# A nanobody against an Actinomycetota H2TH domain protein

The target is a DNA glycosylase/AP lyase H2TH DNA-binding domain-containing protein from Actinomycetota.

Target sequence: MDQARLAGVGNLIADEALWKAGLDPRRPASSLTTAETRRLHRHLRAVVSDLLERGGSHLGDLLAARVPGGRCPRDGEPLARDQVGGRTTWWCPRHQR

Starting nanobody, numbered sequentially along the chain: EVQLVESGGGQVETGGSLRLSCQASGSLSSLWIVAWFRQRPGKEREFVATIFILDGGTTYGSSVKGRFTISRDNAKSTVYLQMNSLKPEDTAVYYCYALSPRGNSWGQGTQVTVSS

Modelled complex:
């Protein structure tokens, strides 16, 4: 199985969790405070649970906006898109710090 | 980039058990989660189970809860999926998945076939 064809599911989980946690995906893991790390893990748990236990009914806050010209559903800010850690990453440059 | 190598798939009768293994190329401590997904015939890939590396918490898909157990051995950099009380609807290709701040990785997949 080609890992590139499967990467979209993982990218969705990562983008959604970081977006919900308000964390810039470009930050090194070593820069996260304990509180930020716990907040990220809480949102990861929520995203994973929602995706599979509830059919993803709440996951789509960012999902539909991950397109050219897409905007942050929270802020209206144009989403940034770049390669971060070898994966295509979408984030809101206003509230993800 | 973490590499994931799966093993333990095969054919088993209804009611049987299998244990899948997923060995990571580096320490599990560098990861956010390790999870198992599966793709049943004619279906989209679905979440089966996850283990959250920070605190060892686990979650399960509703169709496998109570029958499957995800666990880890940090010393061996390995995550397991113990599958008990297997049913024909558990027939699928099972994939190991890891997500970290640096990206994500999938294993090659291992076939599990549950016969009537």
């Amino acid at each position: 199985m080609d890992q590139a064809r499967l990467a979209g599911v993982g990218n969705l989980i990562a983008d959604e969790a970081l977006w919900k946690a308000g964390l810039d995906p470009r930050r090194p893991a070593s820069s996260l405070t304990t509180a930020e790390t716990r907040r990220l893990h809480r949102h990861l748990r929520a995203v994973v649970s929602d995706l599979l236990e509830r059919g993803g009914s709440h996951l789509g806050d960012l999902l539909a906006a991950r397109v050219p010209g897409g905007r942050c559903p929270r802020d209206g800010e144009p989403l940034a898109r770049d390669q971060v850690g070898g994966r295509t990453t979408w984030w809101c440059p206003r509230h993800q710090r | 980039e973490v590499q994931l190598v799966e093993s333990g798939g095969g054919q088993v009768e209804t009611g049987g058990s299998l244990r899948l293994s997923c060995q990571a190329s580096g320490s599990l401590s560098s990861l956010w989660i390790v999870a198992w997904f599966r793709q049943r015939p004619g279906k989209e890939r679905e979440f089966v189970a996850t283990i959250f590396i920070l605190d060892g918490g686990t979650t399960y898909g509703s169709s496998v809860k109570g029958r499957f157990t995800i666990s880890r051995d940090n010393a061996k950099s390995t995550v397991y999926l113990q599958m008990n009380s297997l049913k024909p609807e558990d027939t699928a290709v099972y994939y190991c998945y890891a997500l970290s701040p640096r990206g994500n990785s999938w294993g090659q997949g291992t076939q599990v076939t549950v016969s009537s």

All structures and binding outcomes here are computed predictions, not measurements.

## The CDR3 loop

Problem, round 1: The starting binder is the first template, and its Tyr97 rests against target Gly10. How does changing tyrosine 97 to isoleucine alter the interaction?

Solution: The predicted interaction is diminished, so the template stays. Ile97 only grazes target Leu6 and Gly10. Glycine has no side chain, and a flat ring probably covers its exposed backbone better than a short, branched group.

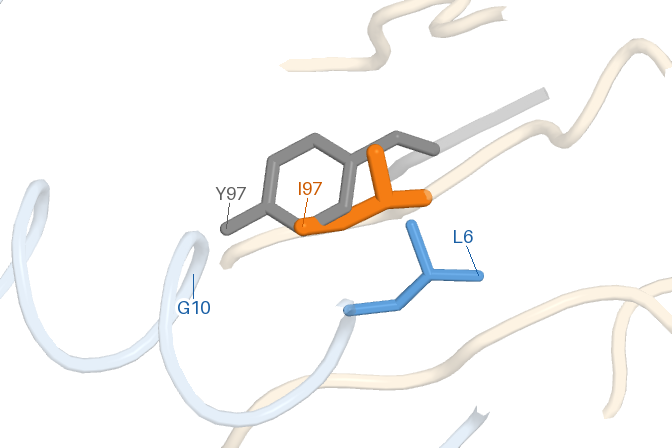
Tyrosine 97 to isoleucine near target Leu6 and Gly10, with the old side chain gray, the new one orange and target residues blue. Dashes in these pictures mark polar contacts in a single prediction; the text goes by what most predictions agree on, which may be fewer bonds.

Problem, round 2: Binder Ser100 has no steady contact with the target. What does changing serine 100 to glycine do to recognition?

Solution: Predicted recognition looks essentially the same, and the change is set aside. Gly100 makes no steady contact either. Elsewhere, binder Phe47 meets target Leu51 and binder Tyr97 hydrogen-bonds to the target's Gly10 backbone, without evident benefit.

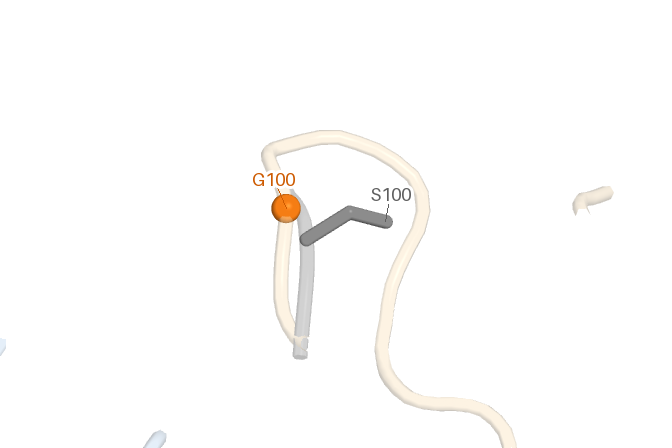
Serine 100 to glycine, with no target residue near enough to draw.

## Beside target His41, Val48 and Gly10

Problem, round 3: Binder Phe52, in CDR2, lies against target Leu44, Arg45 and Val48, while binder Arg102 just brushes target Gly85. Would phenylalanine 52 to isoleucine, together with arginine 102 to serine, be a gain or a loss?

Solution: A large predicted loss, and both are dropped. The binder has no reliable placement on the target. Losing the well-packed ring is the likelier cause, though this round cannot separate the changes.

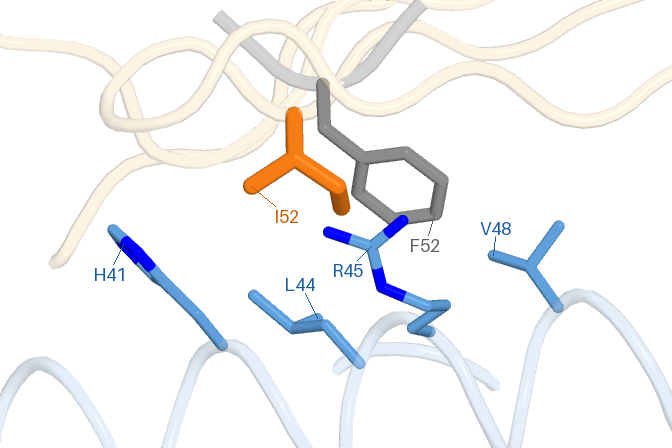
Phenylalanine 52 to isoleucine beside target His41, Leu44, Arg45 and Val48.

Problem, round 4: Binder Phe52 again starts against target Leu44, Arg45 and Val48. Can phenylalanine 52 to valine, alone, be regarded as beneficial?

Solution: No, it is predicted to be severely detrimental and is rejected. Again no convincing complex emerges. Valine is hydrophobic, but probably too small to span neighbouring turns of the target helix as the ring does.

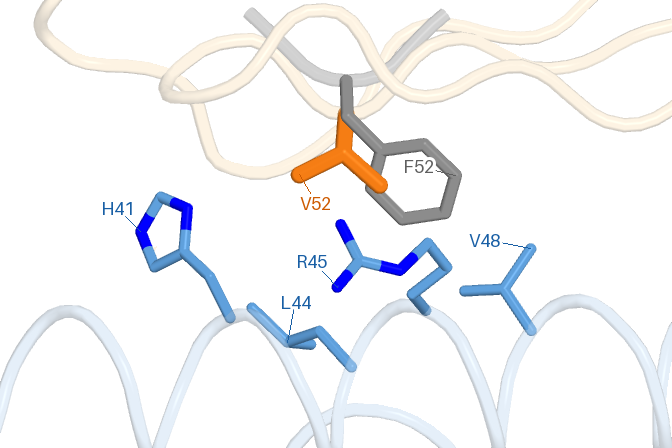
Phenylalanine 52 to valine beside target His41, Leu44, Arg45 and Val48.

Problem, round 5: Binder Leu54, in CDR2, touches target Thr37 and His41. Would leucine 54 to phenylalanine be worth keeping?

Solution: Not especially; predicted binding barely changes, and leucine stays. Phe54 lies against target His41 and Arg45, while binder Trp32 loses target Leu18. The larger side chain seems merely to trade one patch for another.

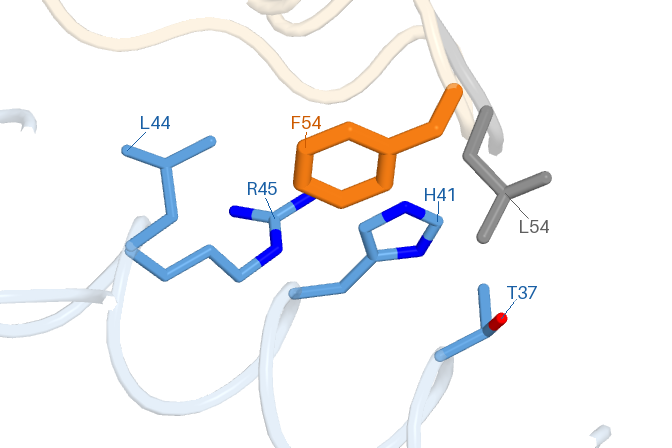
Leucine 54 to phenylalanine near target Thr37, His41, Leu44 and Arg45.

Problem, round 6: Binder Tyr97 covers target Gly10. How does tyrosine 97 to valine alter the interaction?

Solution: The modelled interaction is greatly diminished, and tyrosine stays. The binder's position becomes uncertain. Valine is smaller still than isoleucine and fares worse, suggesting that this site needs reach.

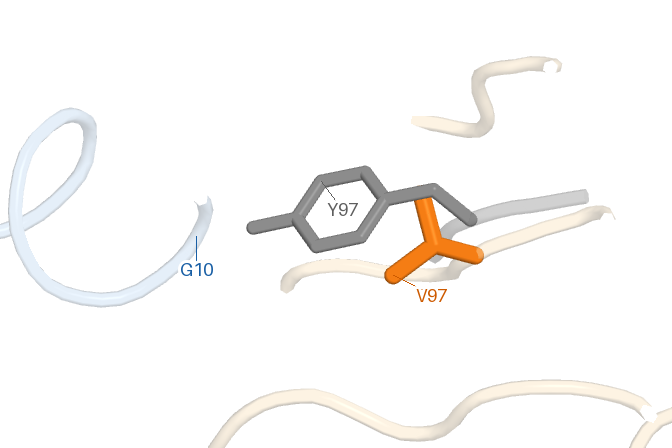
Tyrosine 97 to valine near target Gly10.

Problem, round 7: Binder Leu54 sits against target Thr37 and His41. What effect does leucine 54 to threonine have on recognition?

Solution: Predicted recognition suffers, so the template stands. No dependable binding arrangement is found. Since leucine and phenylalanine both serve, threonine may offer too little nonpolar surface.

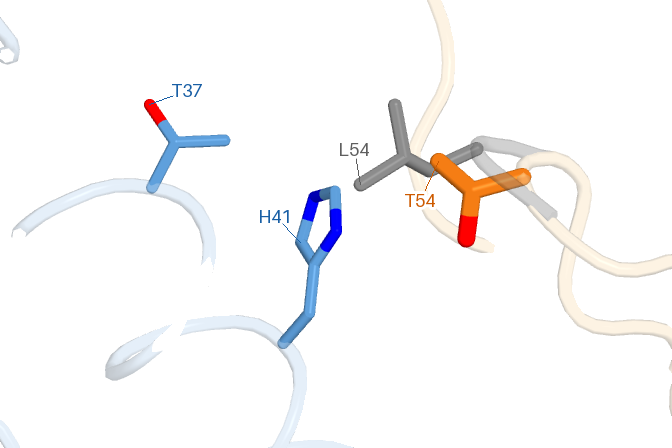
Leucine 54 to threonine near target Thr37 and His41.

## CDR1 and its neighbouring loops

Problem, round 8: Binder Ile33, in CDR1, only just reaches target Val48. Would isoleucine 33 to phenylalanine be a gain or a loss?

Solution: A predicted gain, and this becomes the template. Phe33 packs against target Ile13 and Val48, plausibly filling a hydrophobic gap between two helical segments. The gain comes despite binder Trp32, Tyr97 and Pro101 losing their packing with target Leu18, Gly10 and Ala29, respectively.

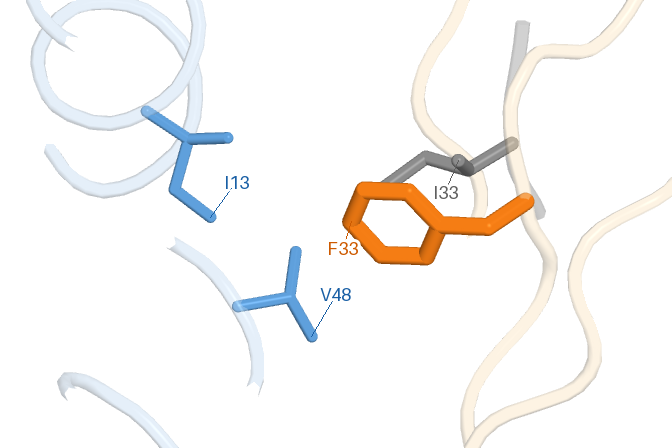
Isoleucine 33 to phenylalanine near target Ile13 and Val48.

Problem, round 9: Binder Phe52 now contacts target His41, Leu44, Arg45 and Val48, and binder Pro101 skims target Ala29. Can phenylalanine 52 to arginine, with proline 101 to aspartate, be regarded as beneficial?

Solution: No, the pair is predicted to be highly detrimental and is discarded. The binder cannot be placed with confidence. Arginine would put a positive charge on a partly hydrophobic patch beside target Arg45, although the aspartate may share the blame.

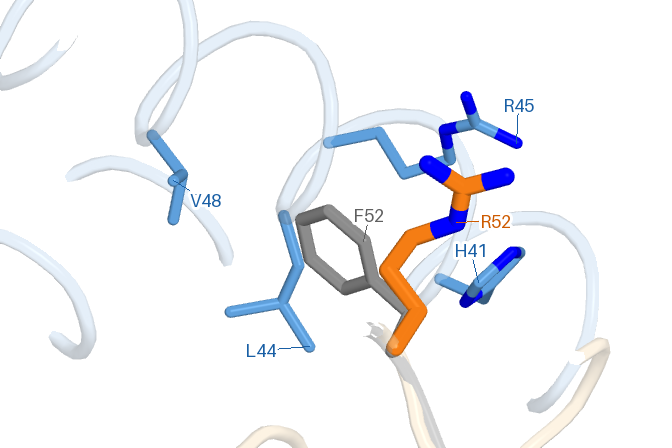
Phenylalanine 52 to arginine, overlaid on the template's pose, with target His41, Leu44, Arg45 and Val48.

Problem, round 10: Binder Asn104, in CDR3, makes only glancing contact with target Gly10. Would asparagine 104 to glutamine be worth keeping?

Solution: Yes, predicted binding improves, and the template takes on Gln104. It packs against target Gly10 and hydrogen-bonds to the backbone of target Ala7 and Gly10. The extra methylene probably brings the amide within reach. Binder Thr58 also gains a backbone hydrogen bond to target Arg45.

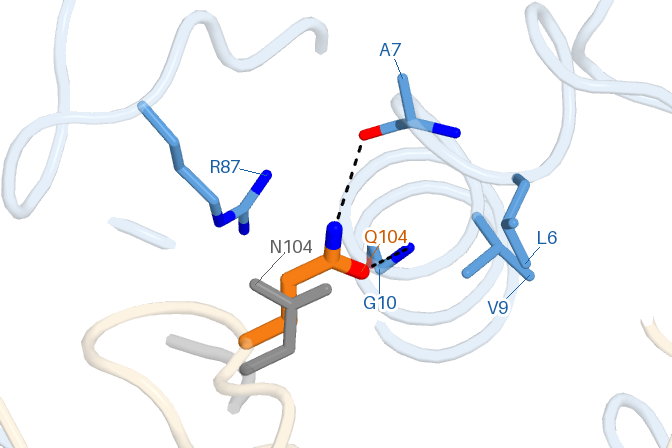
Asparagine 104 to glutamine near target Leu6, Ala7, Val9, Gly10 and Arg87.

Problem, round 11: Binder Leu99, in CDR3, nestles against target Gly10 and Ile13. How does leucine 99 to phenylalanine alter the interaction?

Solution: The predicted interaction is sharply diminished, and leucine stays. Phe99 touches target Gly10 and Ala14 in a shifted pose. Binder Phe33 picks up target Leu44, but binder Trp32 loses target Ala14, and binder Glu44 releases target Met1 and Asp2. The ring appears too bulky to fit without moving the binder.

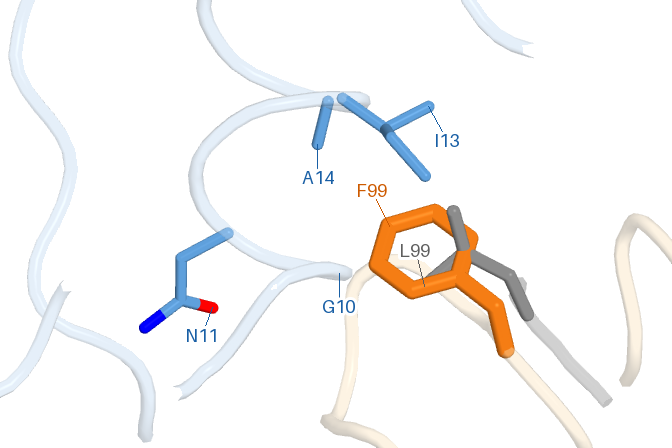
Leucine 99 to phenylalanine near target Gly10, Asn11, Ile13 and Ala14.

## Around binder positions 55, 97 and 33

Problem, round 12: Binder Asp55, in CDR2, hydrogen-bonds to target His41. Binder Tyr97 now touches target Val9 and hydrogen-bonds to the target's Gly10 backbone. How do aspartate 55 to asparagine and tyrosine 97 to leucine together affect recognition?

Solution: Predicted recognition suffers, and neither is kept. Both hydrogen bonds disappear: Asn55 only brushes target Arg45, and Leu97 scarcely reaches target Val9. Binder Glu44 also moves from target Met1 and Asp2 to Gln3. Earlier rounds cast suspicion on losing the tyrosine, but neither change is isolated here.

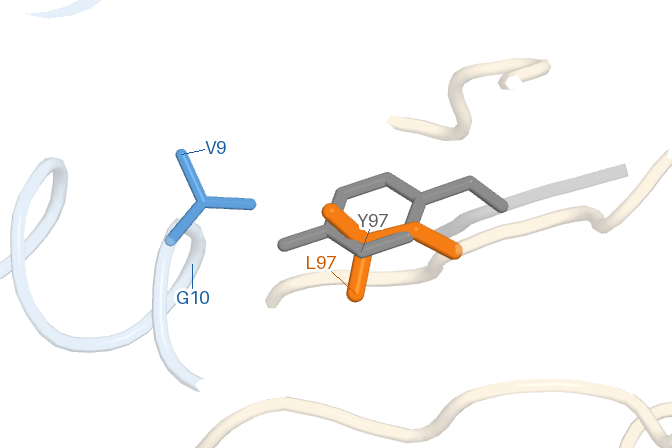
Tyrosine 97 to leucine near target Val9 and Gly10.

Problem, round 13: Binder Asp55 has its hydrogen bond to target His41. Would aspartate 55 to glutamine be a gain or a loss?

Solution: Neither, by prediction, so aspartate stays. Gln55 lies against target Arg38 and His41 without that bond. Binder Phe33 gains target Leu44 and Leu52, while binder Phe47 and Thr50 lose target Val48. The negative charge seems dispensable.

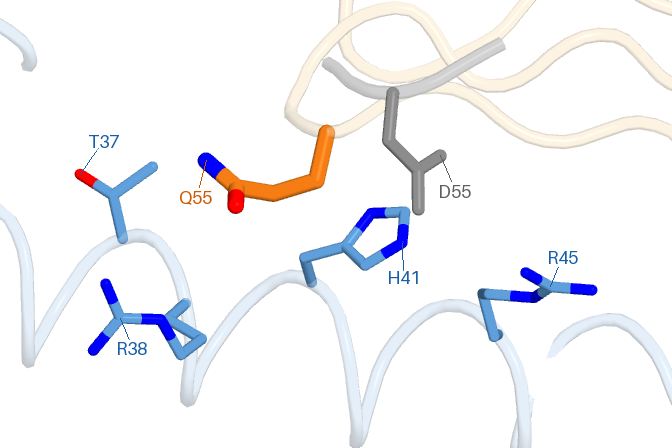
Aspartate 55 to glutamine near target Thr37, Arg38, His41 and Arg45.

Problem, round 14: Binder Phe33 sits between target Ile13 and Val48. Can phenylalanine 33 to tyrosine be regarded as beneficial?

Solution: No, it is computed to be very detrimental, and phenylalanine stays. No trustworthy pose remains. The added hydroxyl probably meets a snug, nonpolar space with no hydrogen-bonding partner.

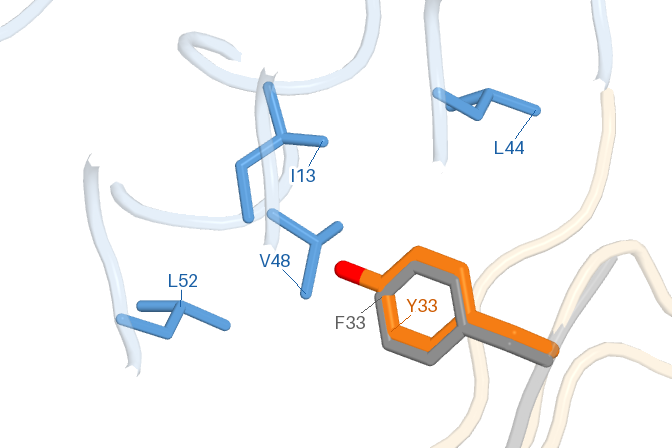
Phenylalanine 33 to tyrosine among target Ile13, Leu44, Val48 and Leu52.

Problem, round 15: Binder Asp55 again starts hydrogen-bonded to target His41. Would aspartate 55 to serine be worth keeping?

Solution: Not especially; predicted binding hardly moves, and the template is unchanged. Ser55 keeps the hydrogen bond and packs against target His41. The binder gains contacts with target Leu52 and Glu53 while losing some with Leu44 and Val48. This position appears to accept polar side chains of different lengths.

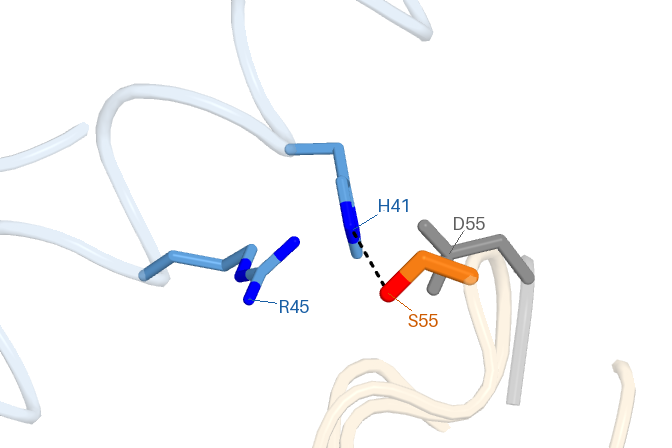
Aspartate 55 to serine near target His41 and Arg45.

Problem, round 16: Binder Phe33 bridges target Ile13 and Val48. How does phenylalanine 33 to tryptophan alter the interaction?

Solution: The predicted interaction is much diminished, and the change is rejected. The pose shifts, placing Trp33 against target Ala14, Leu40 and Leu44. CDR3 gains contacts, but binder Trp32 loses target Ala14, and binder Glu44 loses target Met1 and Asp2. The double ring seems too large for phenylalanine's space.

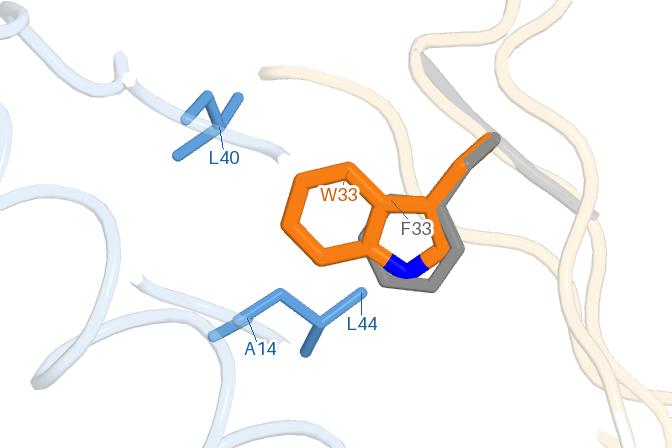
Phenylalanine 33 to tryptophan, with the old binder overlaid on the new pose, beside target Ala14, Leu40 and Leu44.

## The base of CDR2

Problem, round 17: Binder Thr50 rests on target Val48. What does threonine 50 to glutamine do to recognition?

Solution: Predicted recognition suffers greatly, so threonine stays. Gln50 only grazes target Val48 and Leu52. Binder Phe47 loses target Val48, binder Tyr97 loses target Val9, and binder Thr58 loses its hydrogen bond. A long polar side chain probably fits this hydrophobic patch poorly.

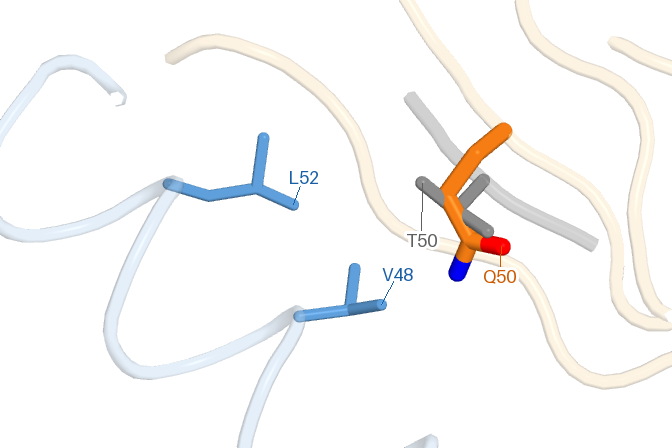
Threonine 50 to glutamine near target Val48 and Leu52.

Problem, round 18: Binder Thr50 touches target Val48, while binder Ser100 has no steady partner. Would threonine 50 to proline, with serine 100 to glycine, be a gain or a loss?

Solution: A predicted gain, and both enter the template. Pro50 packs against target Val48 and Leu52, and Gly100 still has no steady contact. Binder Thr59 gains target Leu52, while binder Thr58 gives up its hydrogen bond. Proline's compact, nonpolar ring is the likelier contributor, since the glycine was neutral in an earlier template, but proline is never tested alone.

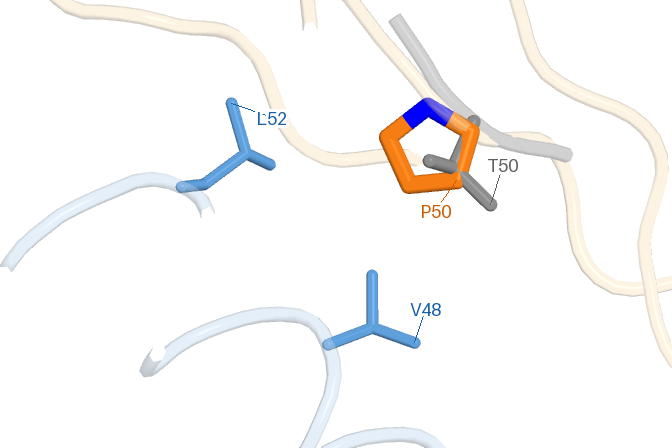
Threonine 50 to proline near target Val48 and Leu52.

## The whole interface

The best design overall combines isoleucine 33 to phenylalanine, threonine 50 to proline, serine 100 to glycine and asparagine 104 to glutamine. It is predicted to bind far better than the starting nanobody, with a confidently modelled interface.

Its sequence: EVQLVESGGGQVETGGSLRLSCQASGSLSSLWFVAWFRQRPGKEREFVAPIFILDGGTTYGSSVKGRFTISRDNAKSTVYLQMNSLKPEDTAVYYCYALGPRGQSWGQGTQVTVSS

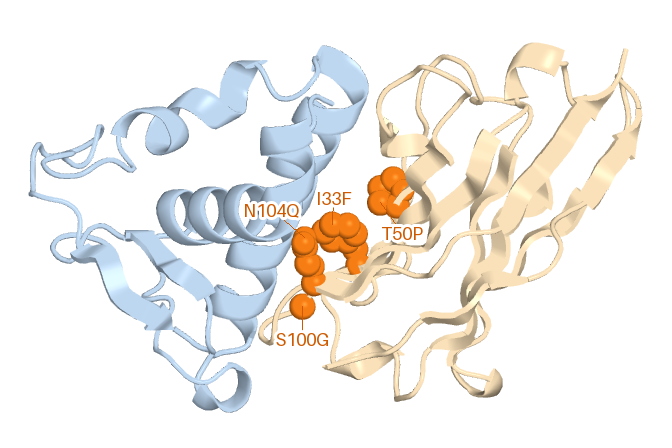
The whole final complex, with the target pale blue, the binder pale orange and side chains that differ from the start as orange spheres.

The predictions favor closely fitted, mostly hydrophobic side chains along the target's helices. On the binder, that means phenylalanine at 33 between target Ile13 and Val48, and phenylalanine at 52 across target His41, Leu44, Arg45 and Val48. Position 50 suits a compact residue such as proline (tested alongside Gly100), and 54 accepts leucine or phenylalanine. Binder Trp32, Glu44, Arg45, Phe47 and Trp106 also contact the target but are never varied.

Around target Gly10, the predictions favor binder Tyr97 and Gln104, which reach the backbone with hydrogen bonds, and the moderate bulk of Leu99. Binder position 55 tolerates aspartate, glutamine or serine, even though Asp55 forms a salt bridge with target Arg45 in the best design.

The predictions argue against smaller aliphatic side chains at binder positions 52 and 97, threonine at 54, glutamine at 50, tyrosine or tryptophan at 33, and phenylalanine at 99.